User: What chemical problem does this site on an ACT domain protein from Bacillota pose for a minibinder?

Target: MFIKQISIFLENTRGSLRALTELLGRNGVDLLAVSIADTQSFGILRCVVRGPEVGRAVQLLKEAGHSTRVNDVLCVAVEDRPAGLADVLAILDDNDIFIDYTYSFVRGRDKQALIILKLSDPSRALELFEKSGVGVLSQSEVDAL

Starting binder: GASLFFHVVDFDRAMAIFSGISSDSELFRDAEEQLEKLLEGARNGASPDELFDLTDDASRAFFQFLRELAQ

Co-folded model of the target and the binder:
Amino acid sequence: MFIKQISIFLENTRGSLRALTELLGRNGVDLLAVSIADTQSFGILRCVVRGPEVGRAVQLLKEAGHSTRVNDVLCVAVEDRPAGLADVLAILDDNDIFIDYTYSFVRGRDKQALIILKLSDPSRALELFEKSGVGVLSQSEVDAL
Amino acid sequence: GASLFFHVVDFDRAMAIFSGISSDSELFRDAEEQLEKLLEGARNGASPDELFDLTDDASRAFFQFLRELAQ
């Protein structure tokens, strides 16, 4: 079960982030999770929105002049305790699955943190997590947050 | 108002830190190489599509090295 993430190319200005969040907010697109990879010359904003809003969000961003991608990512629920994330990371390490990046949702659920993982082999990771009892959220579960 | 947390990776700062480190680690060398490719691509006008890929590659290499340091 993968969820959709939007990656957005930001040129040259810290004002681009503000303008982007204002654009999406004005059009009723709620940002559920956000991460930014930054340099002096550009940034990549990564965000999760609700599944039904992805197409509209991408269109709004393209009309505003932003290059975008839609990525498949995993959302895993970890117990909000010190060992929770470590268990997930151990499964990945033991199976040579690399993390490209990770970030979290602002709000957890049922005393669980919700962690986004972009992985080198996401289909294999999904199988391993399901066999190990690691909770993986569907798009509909993310949409309900 | 939405509650937004930003996870920020600043690759120019990462390169400055790497310049001050001496390591024989393969993961360090890979992270340094991928980070240089990203920053060089940006300087040379790589397309947004190329920069998406280069950013993901650099992020992966950086994360792998950080996990080595944490062990």

Model: The site is mostly strands, mixing greasy side chains that invite burial with backbone groups and charges that need polar partners. The starting binder pairs a short strand with target I36 and D38, and lays its third helix across target F9, I44, R46 and D100. All structures and binding effects here are computed estimates, untested by experiment.

User: With that as the current lead, is binding preserved in the L38V design?

Model: Yes, it is predicted to be essentially preserved. In the binder's second helix, the shorter valine still reaches target F42, as leucine does. The lead is unchanged.

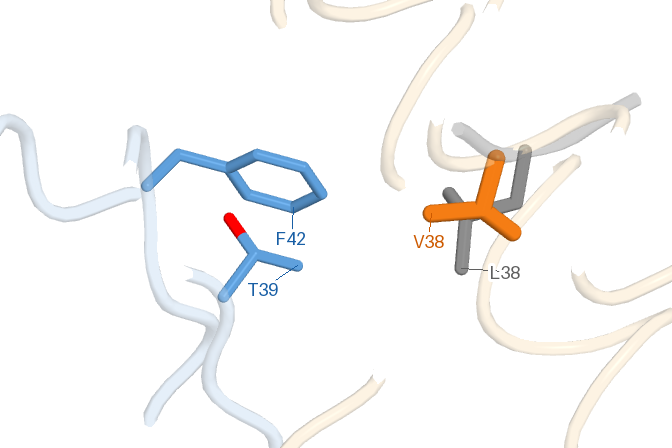
L38V near target T39 and F42, with the old side chain gray, the new one orange and target residues blue. These views use one predicted model apiece and draw its polar contacts as dashes; a bond that most other predictions lack is treated as absent in the text.

User: Does R60S with Q64L enhance binding?

Model: No, it reduces predicted binding. In the third helix, binder R60 rests against target F98 and forms a salt bridge and backbone hydrogen bond with target D100; serine only grazes them. Binder L64 keeps glutamine's contact with F98, so R60S is the likelier cause, though neither mutation is isolated.

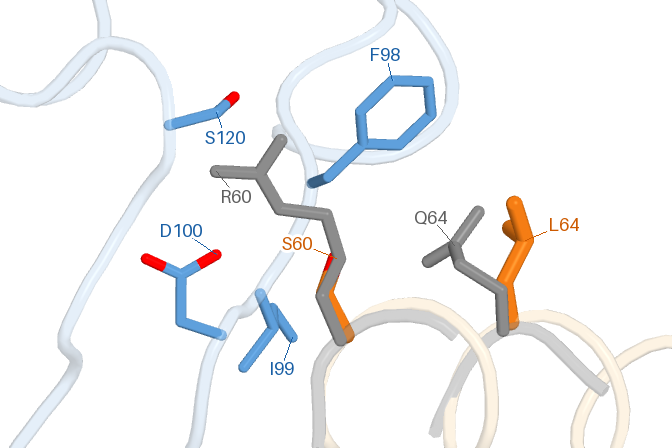
R60S and Q64L near target F98, I99 and D100.

User: Does F5L with H7P compromise binding relative to the current lead?

Model: No, the prediction roughly matches the lead, which stays. In the binder's opening loop, L5 gives up phenylalanine's contact with target V106. Binder P7 retains histidine's backbone hydrogen bonds to target S35 and I36 and its contact with target Y103, which may explain the tolerance.

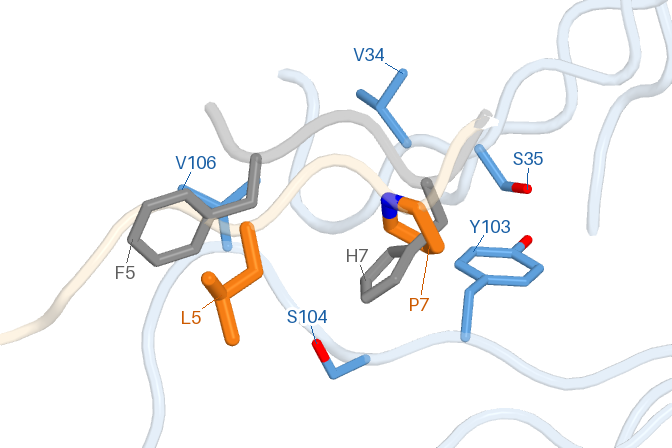
F5L and H7P near target S35, Y103 and V106.

User: Is binding preserved with P48N and L51P?

Model: No, predicted binding falls sharply. Binder P48 and L51 start the third helix and together cover target F9, F42 and S67. The variant cannot be placed reliably, so its contacts are unknown. Proline at 51 plausibly distorts the helix while removing a hydrophobic contact.

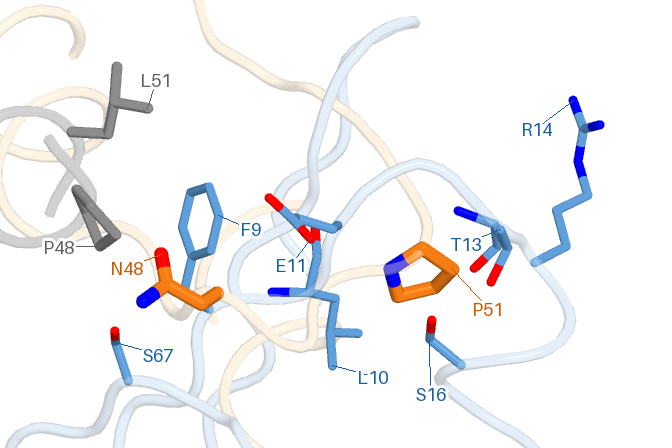
P48N and L51P laid onto the earlier pose, near target F9 and S67.

User: Does F52D with R67W enhance binding?

Model: No, it greatly reduces expected binding, leaving no trustworthy pose. In the third helix, binder F52 nestles among target S7, I8, F9, I44 and S67 through R69, while binder R67 pairs with target D93. Aspartate is costly to bury and tryptophan cannot form a salt bridge, so either could be responsible.

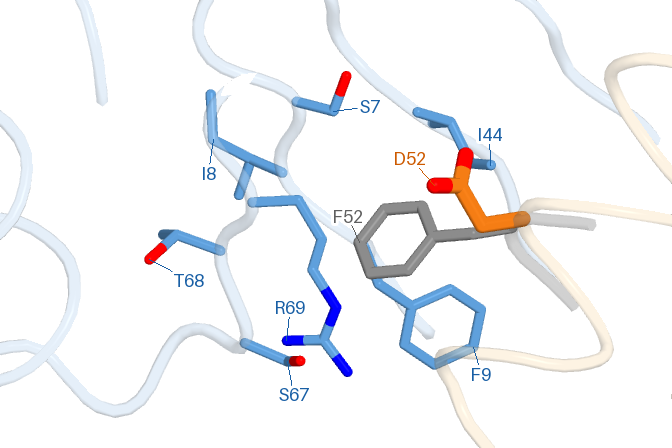
F52D near target F9, I44 and R69.

User: Does F5L with A46D compromise binding?

Model: Yes, severely in the prediction, and the binder's placement becomes uncertain. Binder F5 lies against target V106, while A46, in a binder loop, has no stable target contact. The earlier tolerance of F5L casts suspicion on A46D or the combination, but the contacts offer no explanation.

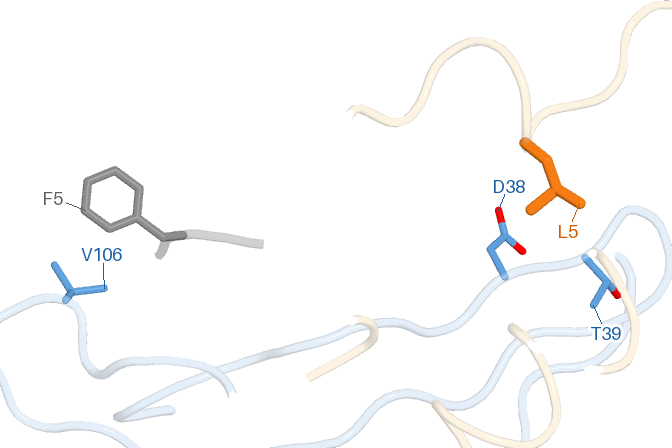
F5L laid onto the earlier pose, with target D38, T39 and V106.

User: Is binding preserved with R60Y and R67K?

Model: No, modelled binding is reduced. Binder K67 keeps the salt bridge to target D93 but leaves target L89. Binder Y60 keeps arginine's packing and backbone hydrogen bond, yet loses the salt bridge to target D100. As with serine, the missing charge may matter.

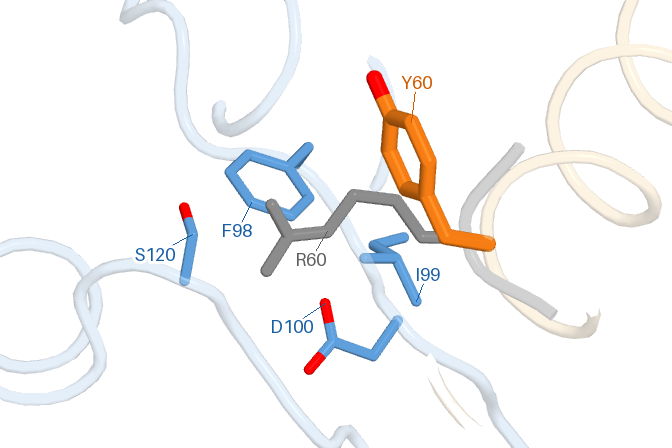
R60Y near target F98 and D100.

User: Does F11L enhance binding?

Model: No, predicted binding is about the same, so the starting design remains the lead. In the binder's first helix, either residue touches target T39 and hydrogen-bonds to target D38 backbone to backbone, an interaction that needs no aromatic ring.

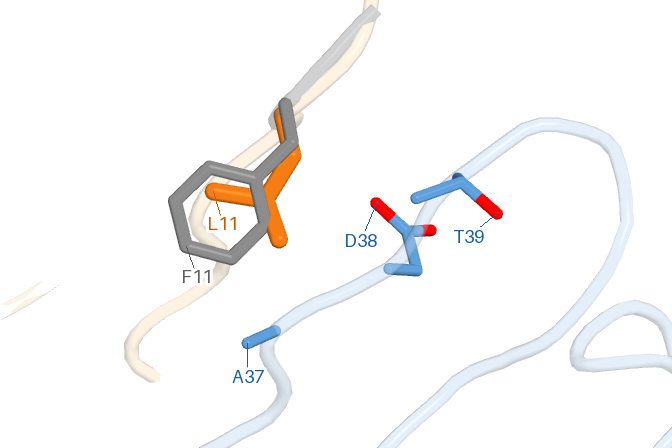
F11L near target A37, D38 and T39.

User: Does V8H with F63V compromise binding?

Model: No, it is a predicted improvement, and both mutations enter the current lead. On the binder's strand, V8 only brushes target I36, whereas H8 packs against it and hydrogen-bonds to target D38. In the third helix, binder V63 retains phenylalanine's contact with target I99. Binder V9 and F11 also gain contact with target A37. A closer strand fit is a plausible reason, but the credit cannot be divided.

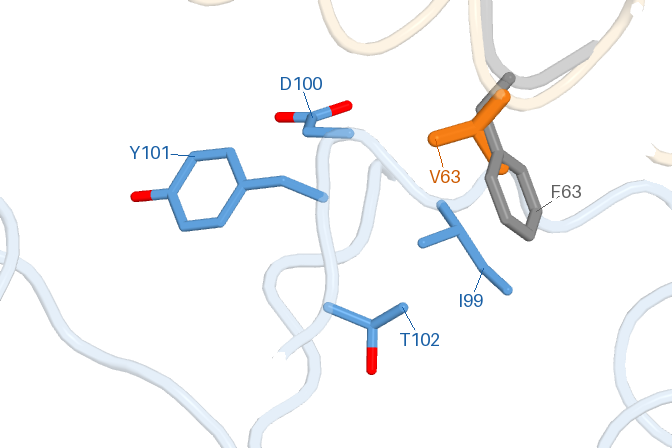
F63V near target I99, D100, Y101 and T102.

User: Is binding preserved when V9R is added?

Model: No, computed binding drops steeply. Binder V9 forms backbone hydrogen bonds with target I36 and D38 and sits against target A37. Arginine keeps only the D38 bond. Its long, charged side chain probably disturbs a pairing that suits compact, strand-favoring valine.

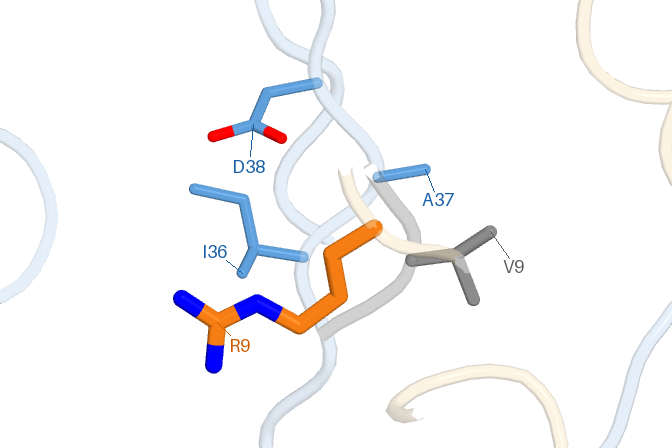
V9R near target I36, A37 and D38.

User: Does H8L with R60M enhance binding?

Model: No, it lowers predicted binding. Both replacements keep their packing, but binder L8 loses the hydrogen bond to target D38, and binder M60 the salt bridge to target D100. Those acidic residues seem to prefer polar partners, although the two losses cannot be weighed separately.

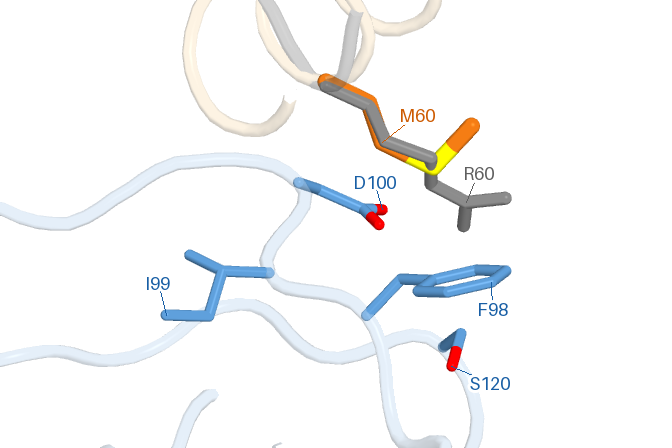
R60M near target F98 and D100.

User: Does L35Y compromise binding relative to the current lead?

Model: No, modelled binding improves, and L35Y joins V8H and F63V in the lead. Neither leucine nor tyrosine at this position in the second helix touches the target consistently. Binder F11 gains contact with target D38 and T39, so tyrosine may act indirectly by adjusting the binder's own packing.

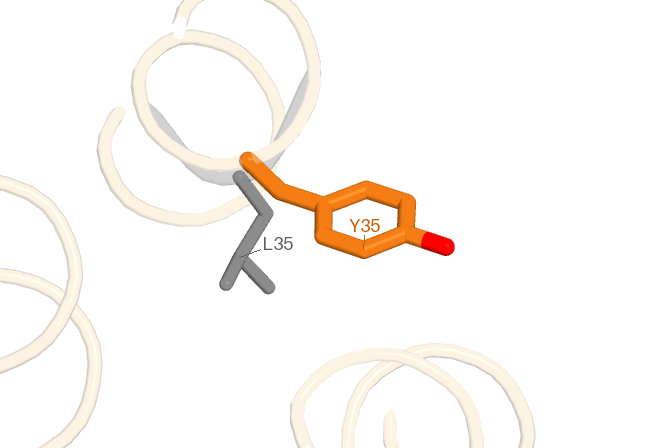
L35Y, with no target residue close enough to be drawn.

User: Is binding preserved with D10S and L39E?

Model: No, it is expected to weaken. On the binder's strand, S10 removes a negative charge near target D38. In the second helix, binder E39 keeps leucine's contact with target T39 and adds hydrogen bonds to target T39 and S41. Both look helpful locally, but binder H7, V9 and F11 lose contacts. Stripping water from glutamate may also cost more than its bonds repay.

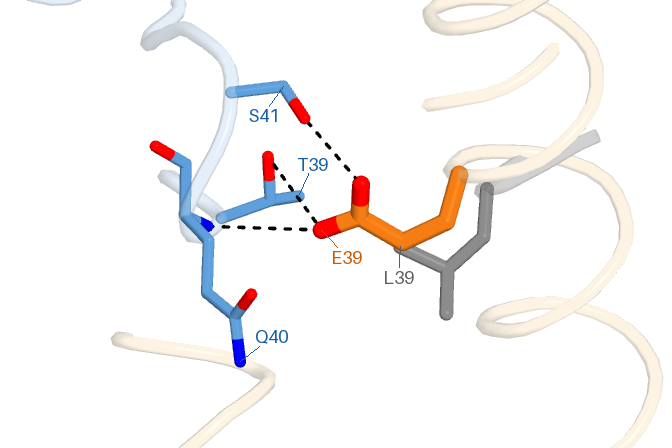
L39E near target T39, Q40 and S41.

User: Does H7P alone enhance binding?

Model: No, it reduces predicted binding. In this lead, the side chain of binder H7 hydrogen-bonds to target S104 and the backbone of target V34. Proline loses both, keeping only the backbone link to target I36. The starting design lacks those two bonds, which may be why proline is tolerated there.

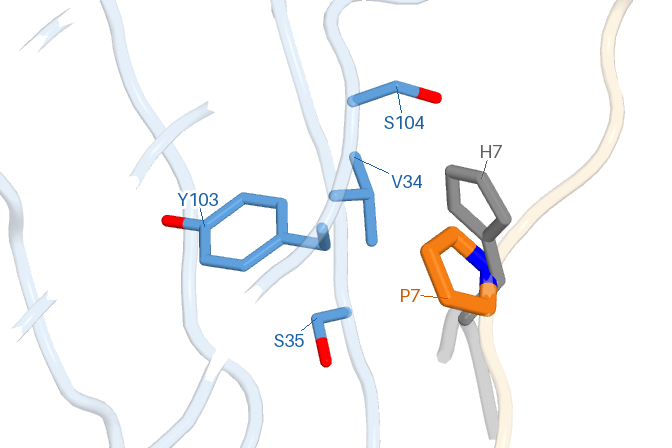
H7P near target V34, S35 and S104.

User: Does L4M with L39E compromise binding?

Model: Yes, the prediction is worse. In the opening loop, binder L4 has no lasting target contact, and methionine just skims target V106. Binder E39 again bonds to target T39 and S41, while binder H7 and F11 again lose contacts. The repetition implicates L39E without isolating it.

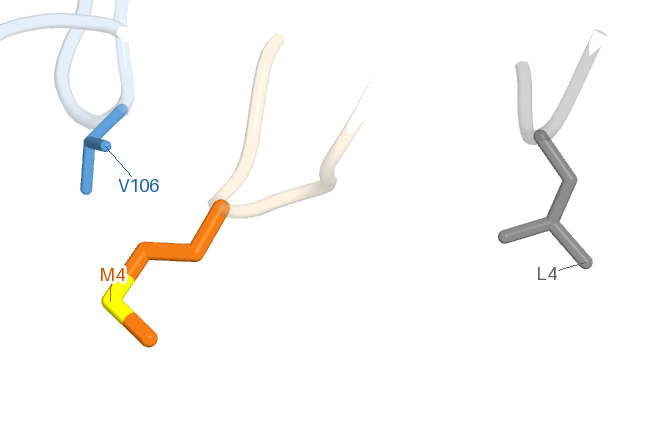
L4M near target V106, with the old binder laid onto the new pose.

User: Is binding preserved with F5L and H7P on this lead?

Model: No, here computed binding is reduced. Binder L5 reaches target Y103 and I115, where F5 now has no steady partner, but binder P7 forfeits the bonds to target V34 and S104. H7P alone is also worse, making it the likely cause. A pair that is neutral in one design can be costly in another.

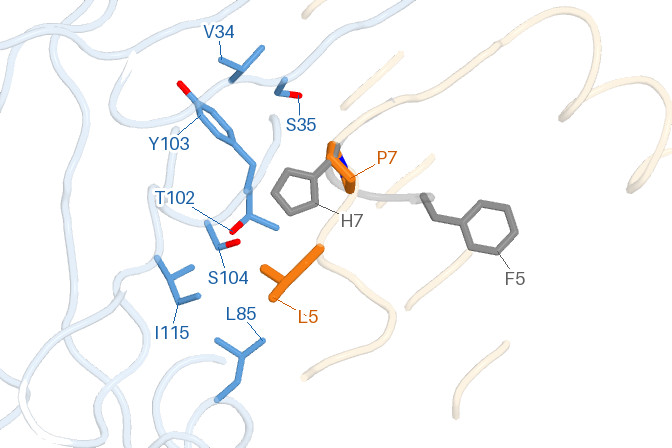
F5L and H7P near target V34, Y103, S104 and I115, with the old binder laid onto the new pose.

User: Does H7R enhance binding?

Model: No, predicted binding declines. Like proline, binder R7 keeps the backbone bond to target I36 and loses those to target V34 and S104. Arginine can donate hydrogen bonds, so histidine's size and geometry appear to matter.

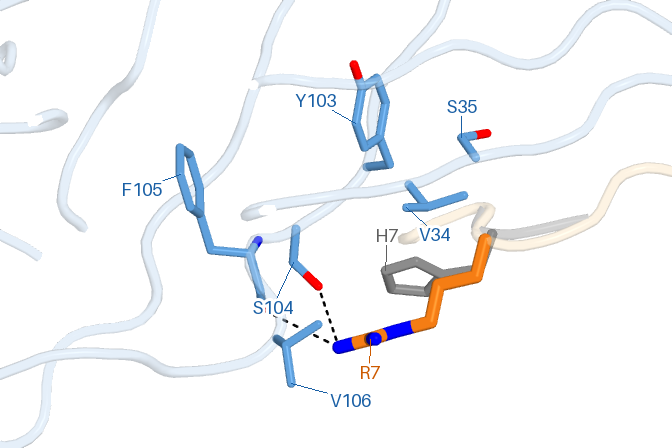
H7R near target V34, Y103 and S104.

User: Does F5L alone compromise binding?

Model: No, it is predicted to roughly match the lead and is not carried forward. Unlike F5, binder L5 settles against target T102, Y103 and I115, without evident benefit. This supports attributing the earlier losses to its companion mutations.

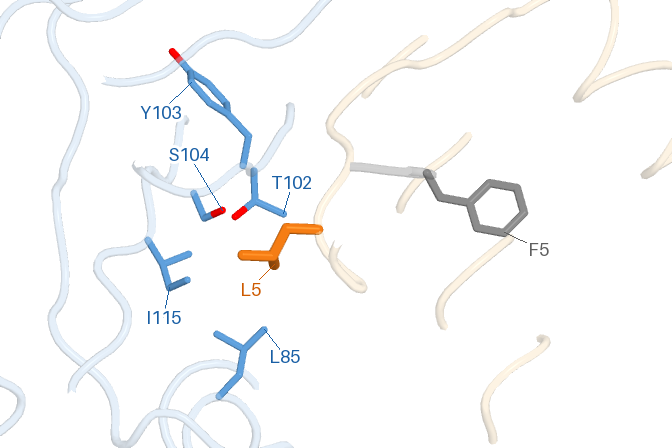
F5L near target T102, Y103 and I115, with the old binder laid onto the new pose.

User: Which design is best overall?

Model: The one carrying V8H, L35Y and F63V. It is predicted to bind far better than the start, with a confidently modelled interface.

Final binder: GASLFFHHVDFDRAMAIFSGISSDSELFRDAEEQYEKLLEGARNGASPDELFDLTDDASRAFVQFLRELAQ

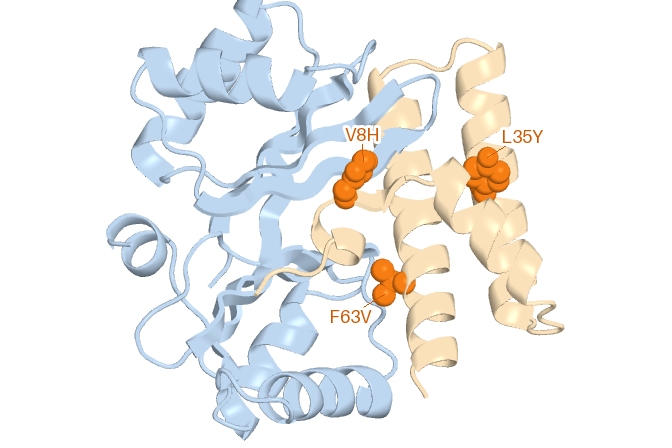
The whole final complex, with the target pale blue, the binder pale orange and the V8H, L35Y and F63V side chains as orange spheres.

User: What does this target want from a binder?

Model: The predictions favor a strand paired with target I36 and D38, with compact V9 at its center and binder H7 bonding to target V34 and S104. They favor binder H8 together with V63, and Y35 away from the interface. Along the third helix, they favor hydrophobic binder residues P48, L51 and F52 around target F9, and positive R60 and R67 opposite target D100 and D93, although that evidence comes from paired mutations.

Binder positions 5, 11 and 38 tolerate the smaller hydrophobic residues tried. The predictions argue against arginine at binder position 9, and proline or arginine at 7 once histidine's bonds are in place. Less directly, they discourage proline at 51, uncharged residues at 60, and acidic residues at 39, 46 or 52.